Engineer: The target is a bacterial DUF6697 domain-containing protein: MFSVGHVYTRDEIGNQVGGSKQTYLPTCGGMVVAACLTKDLNPLAPRVILCGTPPMVARAGDILARQTEAIPVFVKLDVNRWEYHGHFRPKASYTSGLEFERLVDGSGRARSDVTRAVVLEPITAA

The starting design is an antibody Fv: VH: QVQLVQSGAEVKKPGASVKVSCKASGYTFTSYYMHWVRQAPGQGLEWMGYIRIKSGSTKYNEKFKGKATMTSDTSASTAYMELSSLRSDDTAVYYCARGPNGFGRYFAYWGQGTTVTVSS VL: DIVMTQSPSTLSASVGDRVTITCKASQSVYGVYAWYQQKPGKAPKLLISDETGLASGVPSRFSGSGSGTEFTLTISSLQPDDFATYFCQQALLYPTTFGQGTKLEIK

Structure prediction before any mutation:
């Protein structure tokens, strides 16, 4: 349905996967259904998602970290222009410890702004 | 065709500055980051930083903060890197590079390189 | 910073040989890597990335594999055009870093 490297609007994404058209990790049916990431907040996109501190933002990160289902990942090029990078599944998740600190520090984000780092792995077409 | 064409070689004295240009063509200049990579004589590659052309925001490798300043002129489709307070160990080839997509940290397209020589 | 260490530093081989160059990261990079070829006086050329696989126009005799901290570049049947220096790169964390290079020379 999405083609790698093609650009979509949030409406186009939301109409296909469901969930909110405004949040970075829209949920539907108790699952994260996509990642819509900005480089300002996610400098390591598409391979690492850094989850912020607001309670609902942190909750979506927790849901993603626990699911096995792959999601489409989009990175914002410009206002309402979201580049599709493929489908990814959660590989690892950290909320504390040396690996968490390494990923957050390596991104340049302040540790106090991040509650979780989720490492993703691409799923390649069979 | 994506092309990155850099300014010519420079010979400078210690303490001077140099501004290297990188003219882009064949793509929407504002949709991509521009990266700078240096290669000292006989050495490997070092990532220096990037400029996000759309906003002008930059990220520098800590090693080059205070040494390098990255700017752009969108009307000329040209990125610039200025090196200040040159020392002999700033002698290197400096490349501009662009990823395969707007945010890519892999460099699919490279300028031809600009040799900067700093000698007394 | 993540240190990328290539081995060997220099490799002598003949046309037709199968060669393998190894790159090791000082920390896990979760398979986020690339390989480049560079000939004297020229800019590096992207050969392989984990995101795109083989880059456009790169011959199928080049292949890459790896995980975690260890990555390989393999040339299945060496051609005269393949004598060059090869660099690996980790692209997970800033600053993105490169291996020190492997010079592939004709035997």
């Amino acid at each position: 349905m999405f083609s790698v490297g093609h650009v979509y609007t949030r409406d186009e994404i939301g109409n296909q996967v469901g969930g909110s058209k405004q949040t970075y990790l829209p949920t539907c049916g108790g699952m994260v259904v996509a990642a819509c990431l900005t480089k300002d907040l996610n400098p390591l996109a598409p391979r690492v998602i850094l989850c912020g501190t607001p309670p609902m933002v942190a909750r979506a990160g927790d849901i993603l970290a626990r699911q096995t289902e792959a999601i489409p990942v989009f990175v914002k090029l410009d206002v309402n222009r979201w580049e599709y990078h493929g489908h990814f599944r959660p590989k690892a998740s950290y909320t504390s410890g040396l690996e968490f600190e390494r990923l957050v520090d390596g991104s340049g984000r302040a540790r106090s702004d991040v509650t979780r780092a989720v490492v993703l792995e691409p799923i390649t077409a069979a | 065709q994506v092309q990155l064409v850099q300014s010519g070689a420079e010979v400078k004295k210690p303490g001077a500055s140099v501004k290297v240009s990188c003219k882009a063509s064949g793509y929407t200049f504002t949709s991509y980051y521009m990266h700078w990579v240096r290669q000292a004589p006989g050495q490997g590659l070092e990532w220096m930083g990037y400029i996000r052309i759309k906003s002008g925001s930059t990220k520098y490798n800590e090693k080059f903060k205070g040494k390098a300043t990255m700017t752009s002129d969108t009307s000329a489709s040209t990125a610039y890197m200025e090196l200040s307070s040159l020392r002999s160990d700033d002698t290197a080839v400096y490349y501009c590079a662009r990823g395969p997509n707007g945010f890519g940290r892999y460099f699919a397209y490279w300028g031809q390189g600009t040799t900067v020589t700093v000698s007394s | 910073d993540i240190v990328m260490t290539q081995s060997p530093s220099t490799l002598s081989a003949s046309v037709g040989d199968r060669v393998t160059i190894t790159c090791k990261a000082s920390q896990s990079v979760y398979g986020v890597y690339a390989w480049y070829q560079q000939k004297p006086g020229k800019a590096p050329k992207l050969l392989i990335s984990d995101e795109t696989g083989l880059a456009s126009g790169v011959p199928s005799r080049f292949s890459g594999s790896g995980s975690g901290t260890e990555f390989t570049l393999t040339i299945s049947s060496l051609q005269p055009d393949d004598f060059a220096t090869y660099f690996c790169q980790q692209a997970l964390l800033y600053p993105t870093t490169f291996g020190q290079g492997t010079k592939l020379e004709i035997k």

Where do they meet?

Analyst: Every structure and binding effect we discuss is computed, not measured. H: and L: mark the antibody's heavy and light chains, each numbered sequentially, and residues without a prefix are the target's. The heavy chain sits around K39, P43 and V75 to D78. The light chain covers R47, Y94, E99, R102 and V119, and both reach L44.

Engineer: What does H:F103V do in CDR-H3?

Analyst: Predicted affinity falls. The phenylalanine rests against K39, V75, K76 and L77, whereas the mutant cannot be placed reliably. Valine may be too short to fill that space. The start remains the working design.

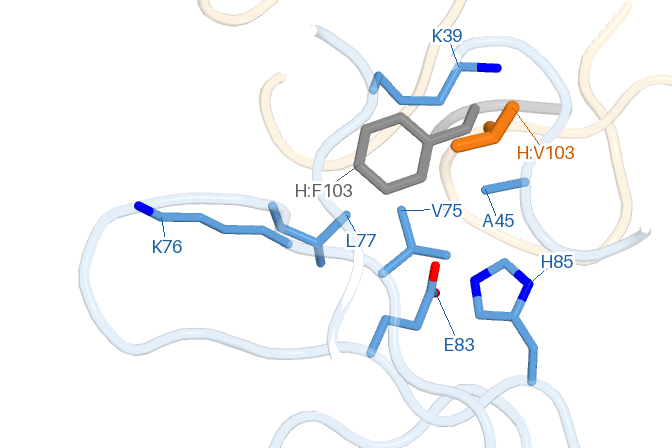
H:F103V near K39, V75 and L77, with the old side chain gray, the new one orange and target residues blue. Here and below, any dashes link polar atoms that lie close in one sampled model; the text goes by what most predictions agree on, which may be fewer bonds.

Engineer: And L:Y30L, in CDR-L1?

Analyst: The predicted effect is strongly negative, so tyrosine stays. It lies against K91 and V119 and hydrogen-bonds to Y94 and E99, while its backbone bonds to R47. Leucine has neither ring nor hydroxyl, but without a dependable model of the mutant, this comparison cannot separate their roles.

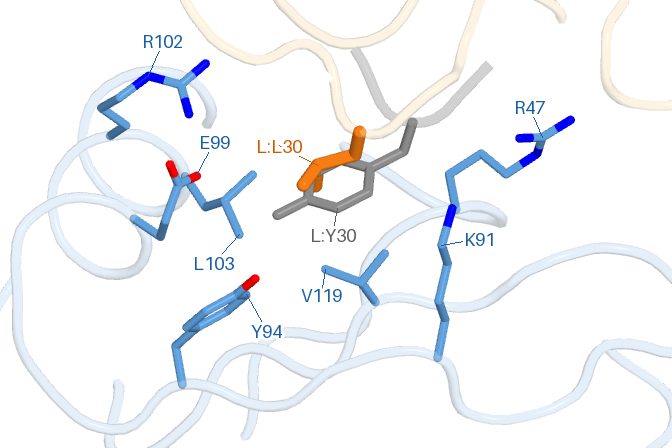
L:Y30L with R47, K91, Y94, E99 and V119.

Engineer: What about H:N101L in CDR-H3?

Analyst: It is expected to enhance affinity and enters the working design. Asparagine only grazes E83 and H85, while leucine settles against both and reaches V4. Elsewhere, L:Y30 gains packing against E99 and H:R105 loses its bond to the P43 backbone. The patch probably suits a nonpolar group, since even glutamate and histidine offer carbon surfaces to cover.

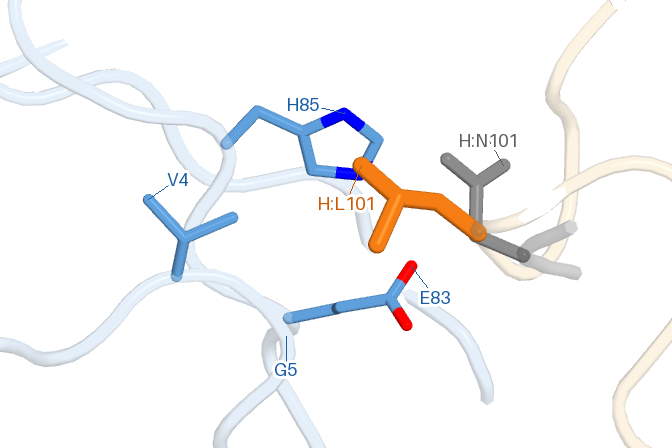
H:N101L with V4, E83 and H85.

Engineer: How does its neighbor, H:G102S, fare?

Analyst: Predicted affinity rises, and serine is carried forward. Glycine bonds to E83 through its backbone. Serine keeps that bond, adds one from its hydroxyl and touches L77, so a small polar side chain seems to fit well. H:R105 also regains its P43 bond and H:F103 meets P43, though L:Y30 loses its R47 bond and H:R52 nears the similarly charged K39.

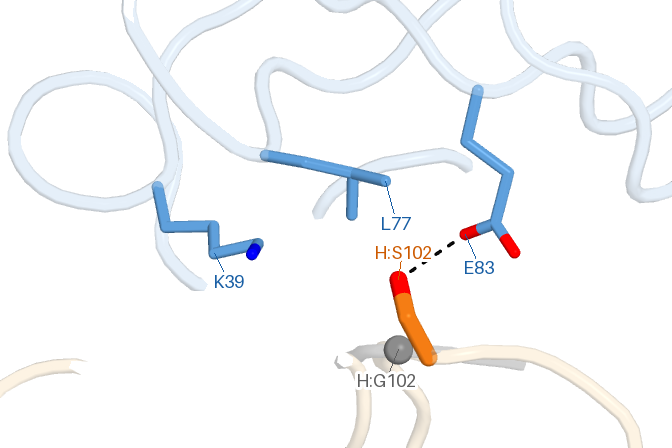
H:G102S with K39, L77 and E83.

Engineer: Further along that loop, what happens with H:R105Y?

Analyst: Predicted affinity falls sharply, so arginine stays. In the working design it lies on L44 and hydrogen-bonds to the backbone of P43, L44 and A45. Tyrosine makes no lasting contact. Arginine's branched tip can donate to several carbonyls at once, which a single hydroxyl presumably cannot replace.

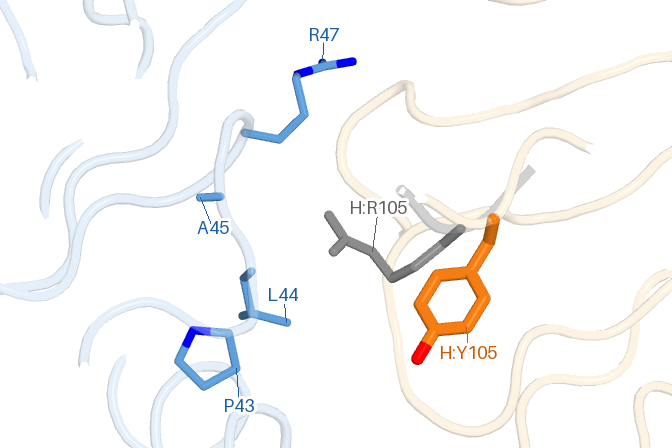
H:R105Y with P43, L44 and A45.

Engineer: And L:Y94L in CDR-L3?

Analyst: It is expected to reduce affinity greatly and is dropped. L:Y94 covers P43 and L44, while leucine finds no consistent partner. H:F103 also loses P43, and H:R105 loses its L44 hydrogen bond. The larger side chain may help seat the antibody around this target loop.

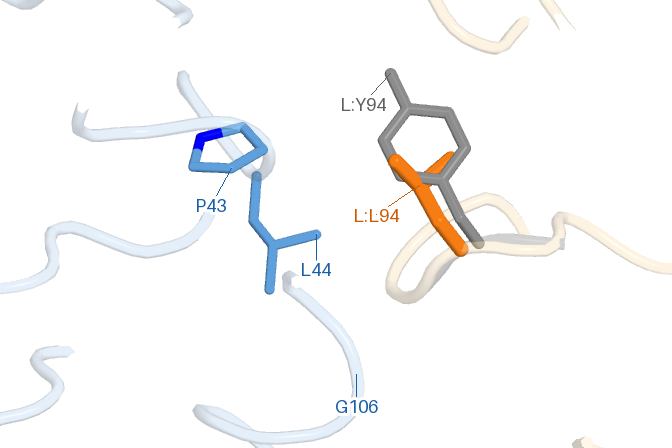
L:Y94L with P43, L44 and G106.

Engineer: What if H:R105W comes together with L:D50E in CDR-L2?

Analyst: The predicted effect is strongly negative, and neither is kept. Tryptophan merely brushes P43, giving up arginine's backbone bonds, while glutamate preserves aspartate's salt bridge to R47. H:L101 also loses V4. That points toward the arginine replacement, although the double mutant cannot apportion the loss.

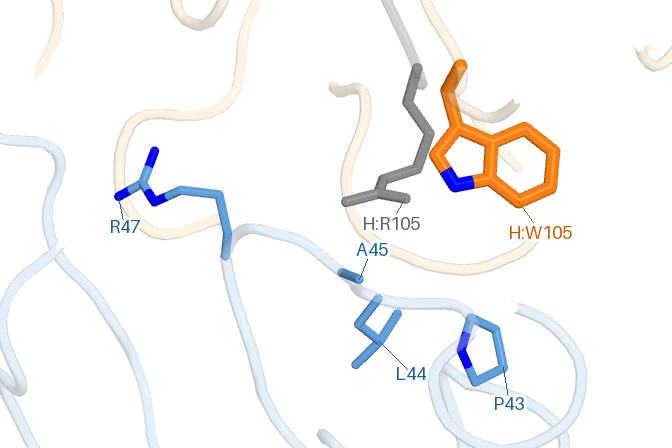
H:R105W with P43, L44, A45 and R47.

Engineer: Back in CDR-L1, what does L:Y30V give?

Analyst: A large fall in predicted affinity, leaving the working design unchanged. Tyrosine bonds to Y94 and E99 and presses against E99 and V119. The mutant has no trustworthy placement, but a short, branched valine seems unlikely to span those partners.

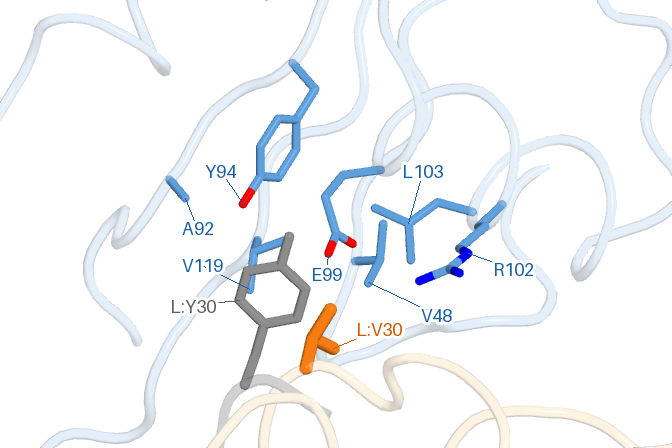
L:Y30V with Y94, E99 and V119.

Engineer: And L:Y30I?

Analyst: This too is expected to reduce affinity greatly, and is set aside. Isoleucine retains V119 and makes a backbone bond to R47, but loses Y94 and E99. H:L101 loses V4, and H:R105 loses its hold on L44. Hydrophobic contact with V119 is apparently not enough.

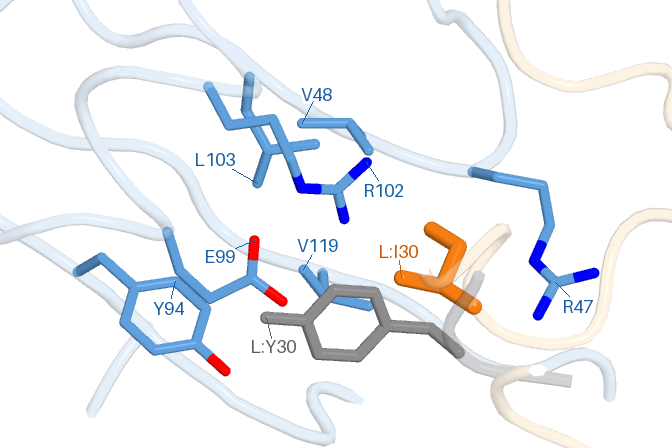
L:Y30I with R47, Y94, E99 and V119.

Engineer: How does L:Y30L behave in the present working design?

Analyst: Predicted affinity again falls steeply, and tyrosine remains. Where tyrosine engages Y94, E99 and V119, the leucine mutant yields no reliable arrangement. The CDR-H3 mutations do not appear to make this position more forgiving.

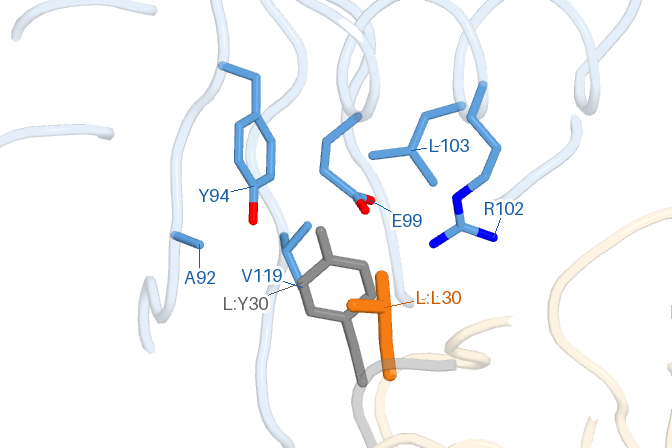
L:Y30L with Y94, E99, L103 and V119.

Engineer: What about H:S31D in CDR-H1?

Analyst: The predicted effect is positive, so aspartate joins the working design. Serine scarcely reaches L77 and R81, whereas aspartate forms a salt bridge with R81. It also sits near the negative D78, but the attraction seems to outweigh that repulsion.

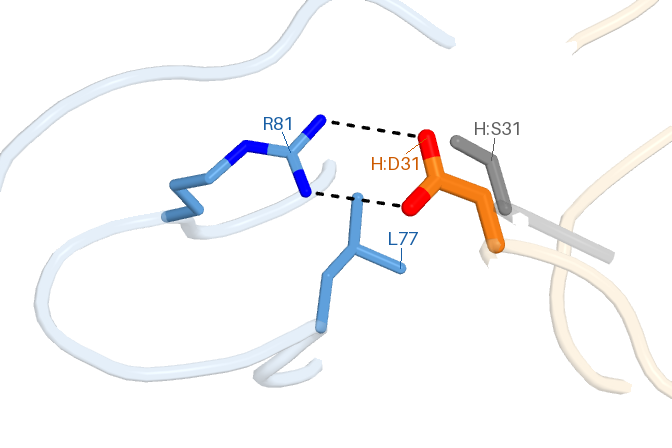
H:S31D with L77 and R81.

Engineer: And H:K54R in CDR-H2?

Analyst: Predicted affinity is essentially unchanged, so lysine stays. Both side chains pair with D78 and lie near the positive R81. Arginine adds packing against D78 and a bond to the L77 backbone without evident benefit, suggesting that the shared charge is what counts.

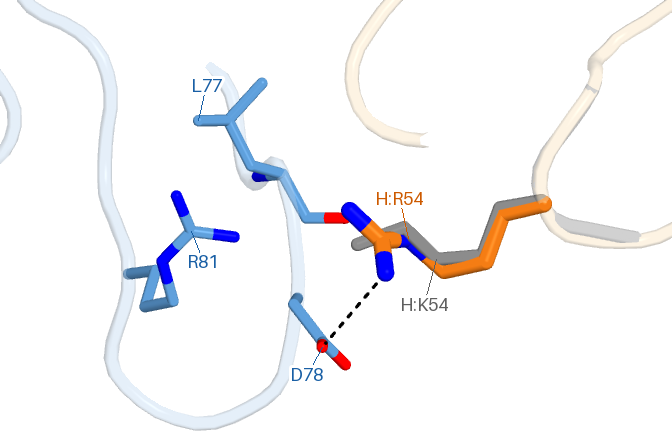
H:K54R with L77, D78 and R81.

Engineer: What does L:L92Y do in CDR-L3?

Analyst: It is expected to reduce affinity severely and is not adopted. Leucine only skims L44, R47, V48 and L103, and the mutant's position on the target is uncertain. The contacts do not explain the loss, though there may be no room for a ring.

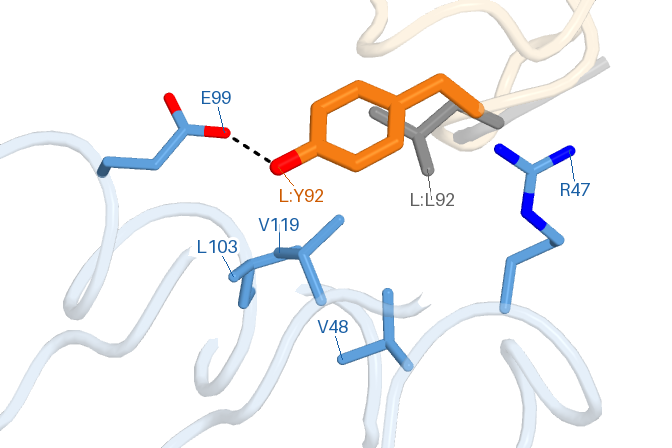
L:L92Y with R47, V48 and L103.

Engineer: How about H:R52Y in CDR-H2 combined with H:F103I?

Analyst: Predicted affinity rises, and both enter the working design. H:R52Y trades a salt bridge with D40 for packing against K39, whose long carbon chain can suit a ring. H:I103 keeps phenylalanine's contacts with K39, P43, A45 and V75. Meanwhile, H:S102 gains a bond to K39, H:D31 meets L77 and L:L93 meets R102. Neither mutation can be credited alone.

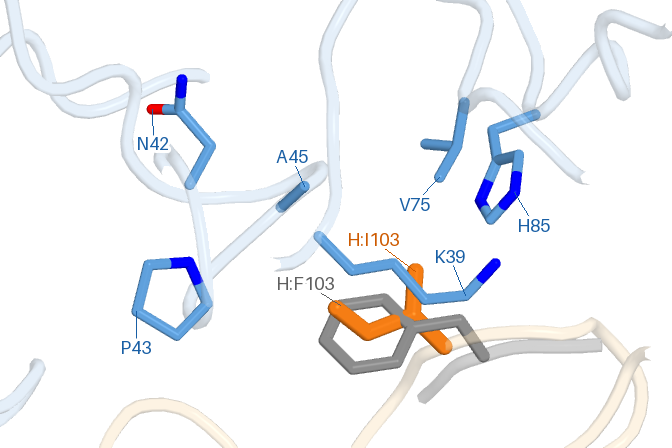
H:F103I with K39, P43, A45 and V75.

Engineer: What happens with L:Y30F?

Analyst: The predicted effect is about neutral, so tyrosine is retained. Phenylalanine still lies against Y94 and V119, but gives up the hydrogen bonds to Y94 and E99 and the packing against K91 and E99. Set beside the aliphatic mutants, this suggests that the ring matters much more than the hydroxyl.

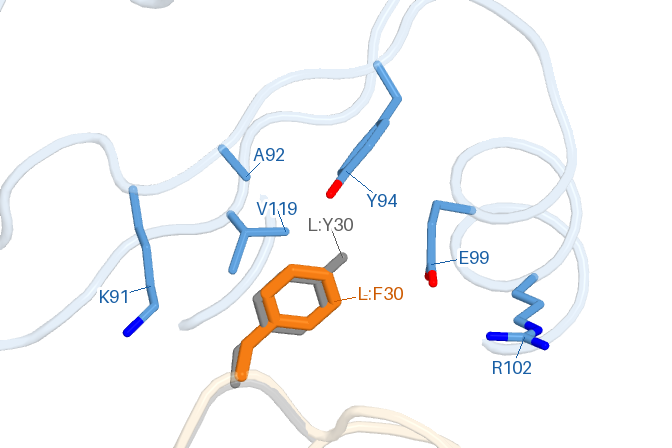
L:Y30F with K91, Y94, E99 and V119.

Engineer: And L:Y30Q?

Analyst: Predicted affinity falls a long way, and the working design stands. Tyrosine's contacts with K91, Y94, E99 and V119 give way to a complex too uncertain to interpret. Glutamine can form hydrogen bonds, but probably cannot stand in for a broad aromatic face.

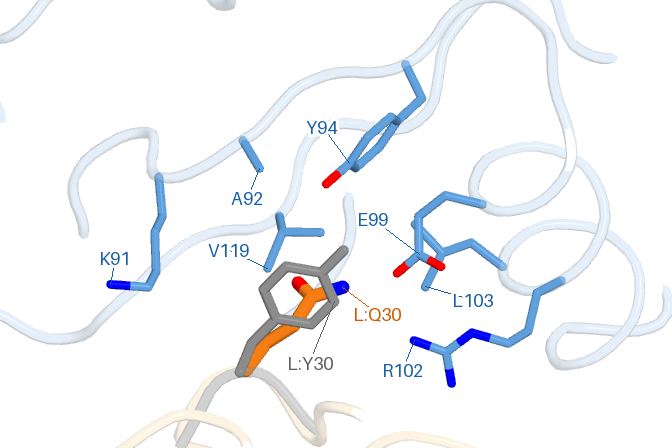
L:Y30Q, overlaid on the earlier design's pose, with K91, Y94, E99 and V119.

Engineer: Which design comes out best overall?

Analyst: The one carrying H:S31D, H:R52Y, H:N101L, H:G102S and H:F103I. Its predicted affinity is far above the start's, and its interface is modelled with confidence. Its sequence is: VH: QVQLVQSGAEVKKPGASVKVSCKASGYTFTDYYMHWVRQAPGQGLEWMGYIYIKSGSTKYNEKFKGKATMTSDTSASTAYMELSSLRSDDTAVYYCARGPLSIGRYFAYWGQGTTVTVSS VL: DIVMTQSPSTLSASVGDRVTITCKASQSVYGVYAWYQQKPGKAPKLLISDETGLASGVPSRFSGSGSGTEFTLTISSLQPDDFATYFCQQALLYPTTFGQGTKLEIK

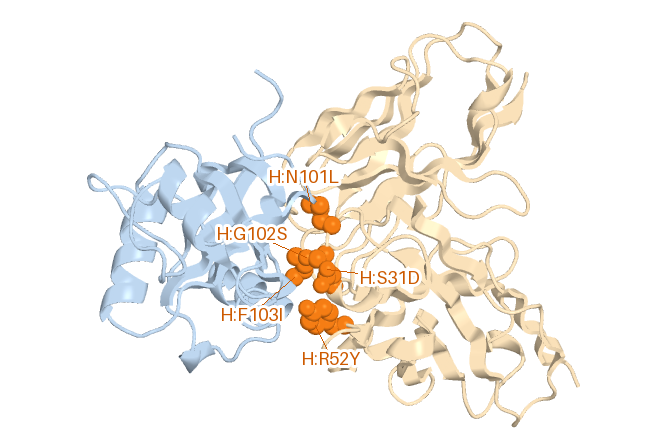
The whole final complex, with the target pale blue, the binder pale orange and side chains that differ from the start as orange spheres.

Engineer: So what does this target want from a binder?

Analyst: The predictions favor an aromatic ring at L:30 against Y94 and V119, arginine at H:105 bonding to the backbone from P43 to A45, and tyrosine at L:94 over L44. In CDR-H3, they also prefer leucine at H:101 by V4 and H85, serine at H:102 for E83, and a hydrophobic group larger than valine at H:103, where isoleucine works alongside tyrosine at H:52.

They favor an acid at H:31 facing R81 and accept either lysine or arginine at H:54 facing D78. The best design also pairs L:D50 and L:E51 with R47, though no mutant isolates their contribution. The changes to avoid, on these predictions, are aliphatic residues or glutamine at L:30, large aromatics at H:105, leucine at L:94, valine at H:103 and tyrosine at L:92.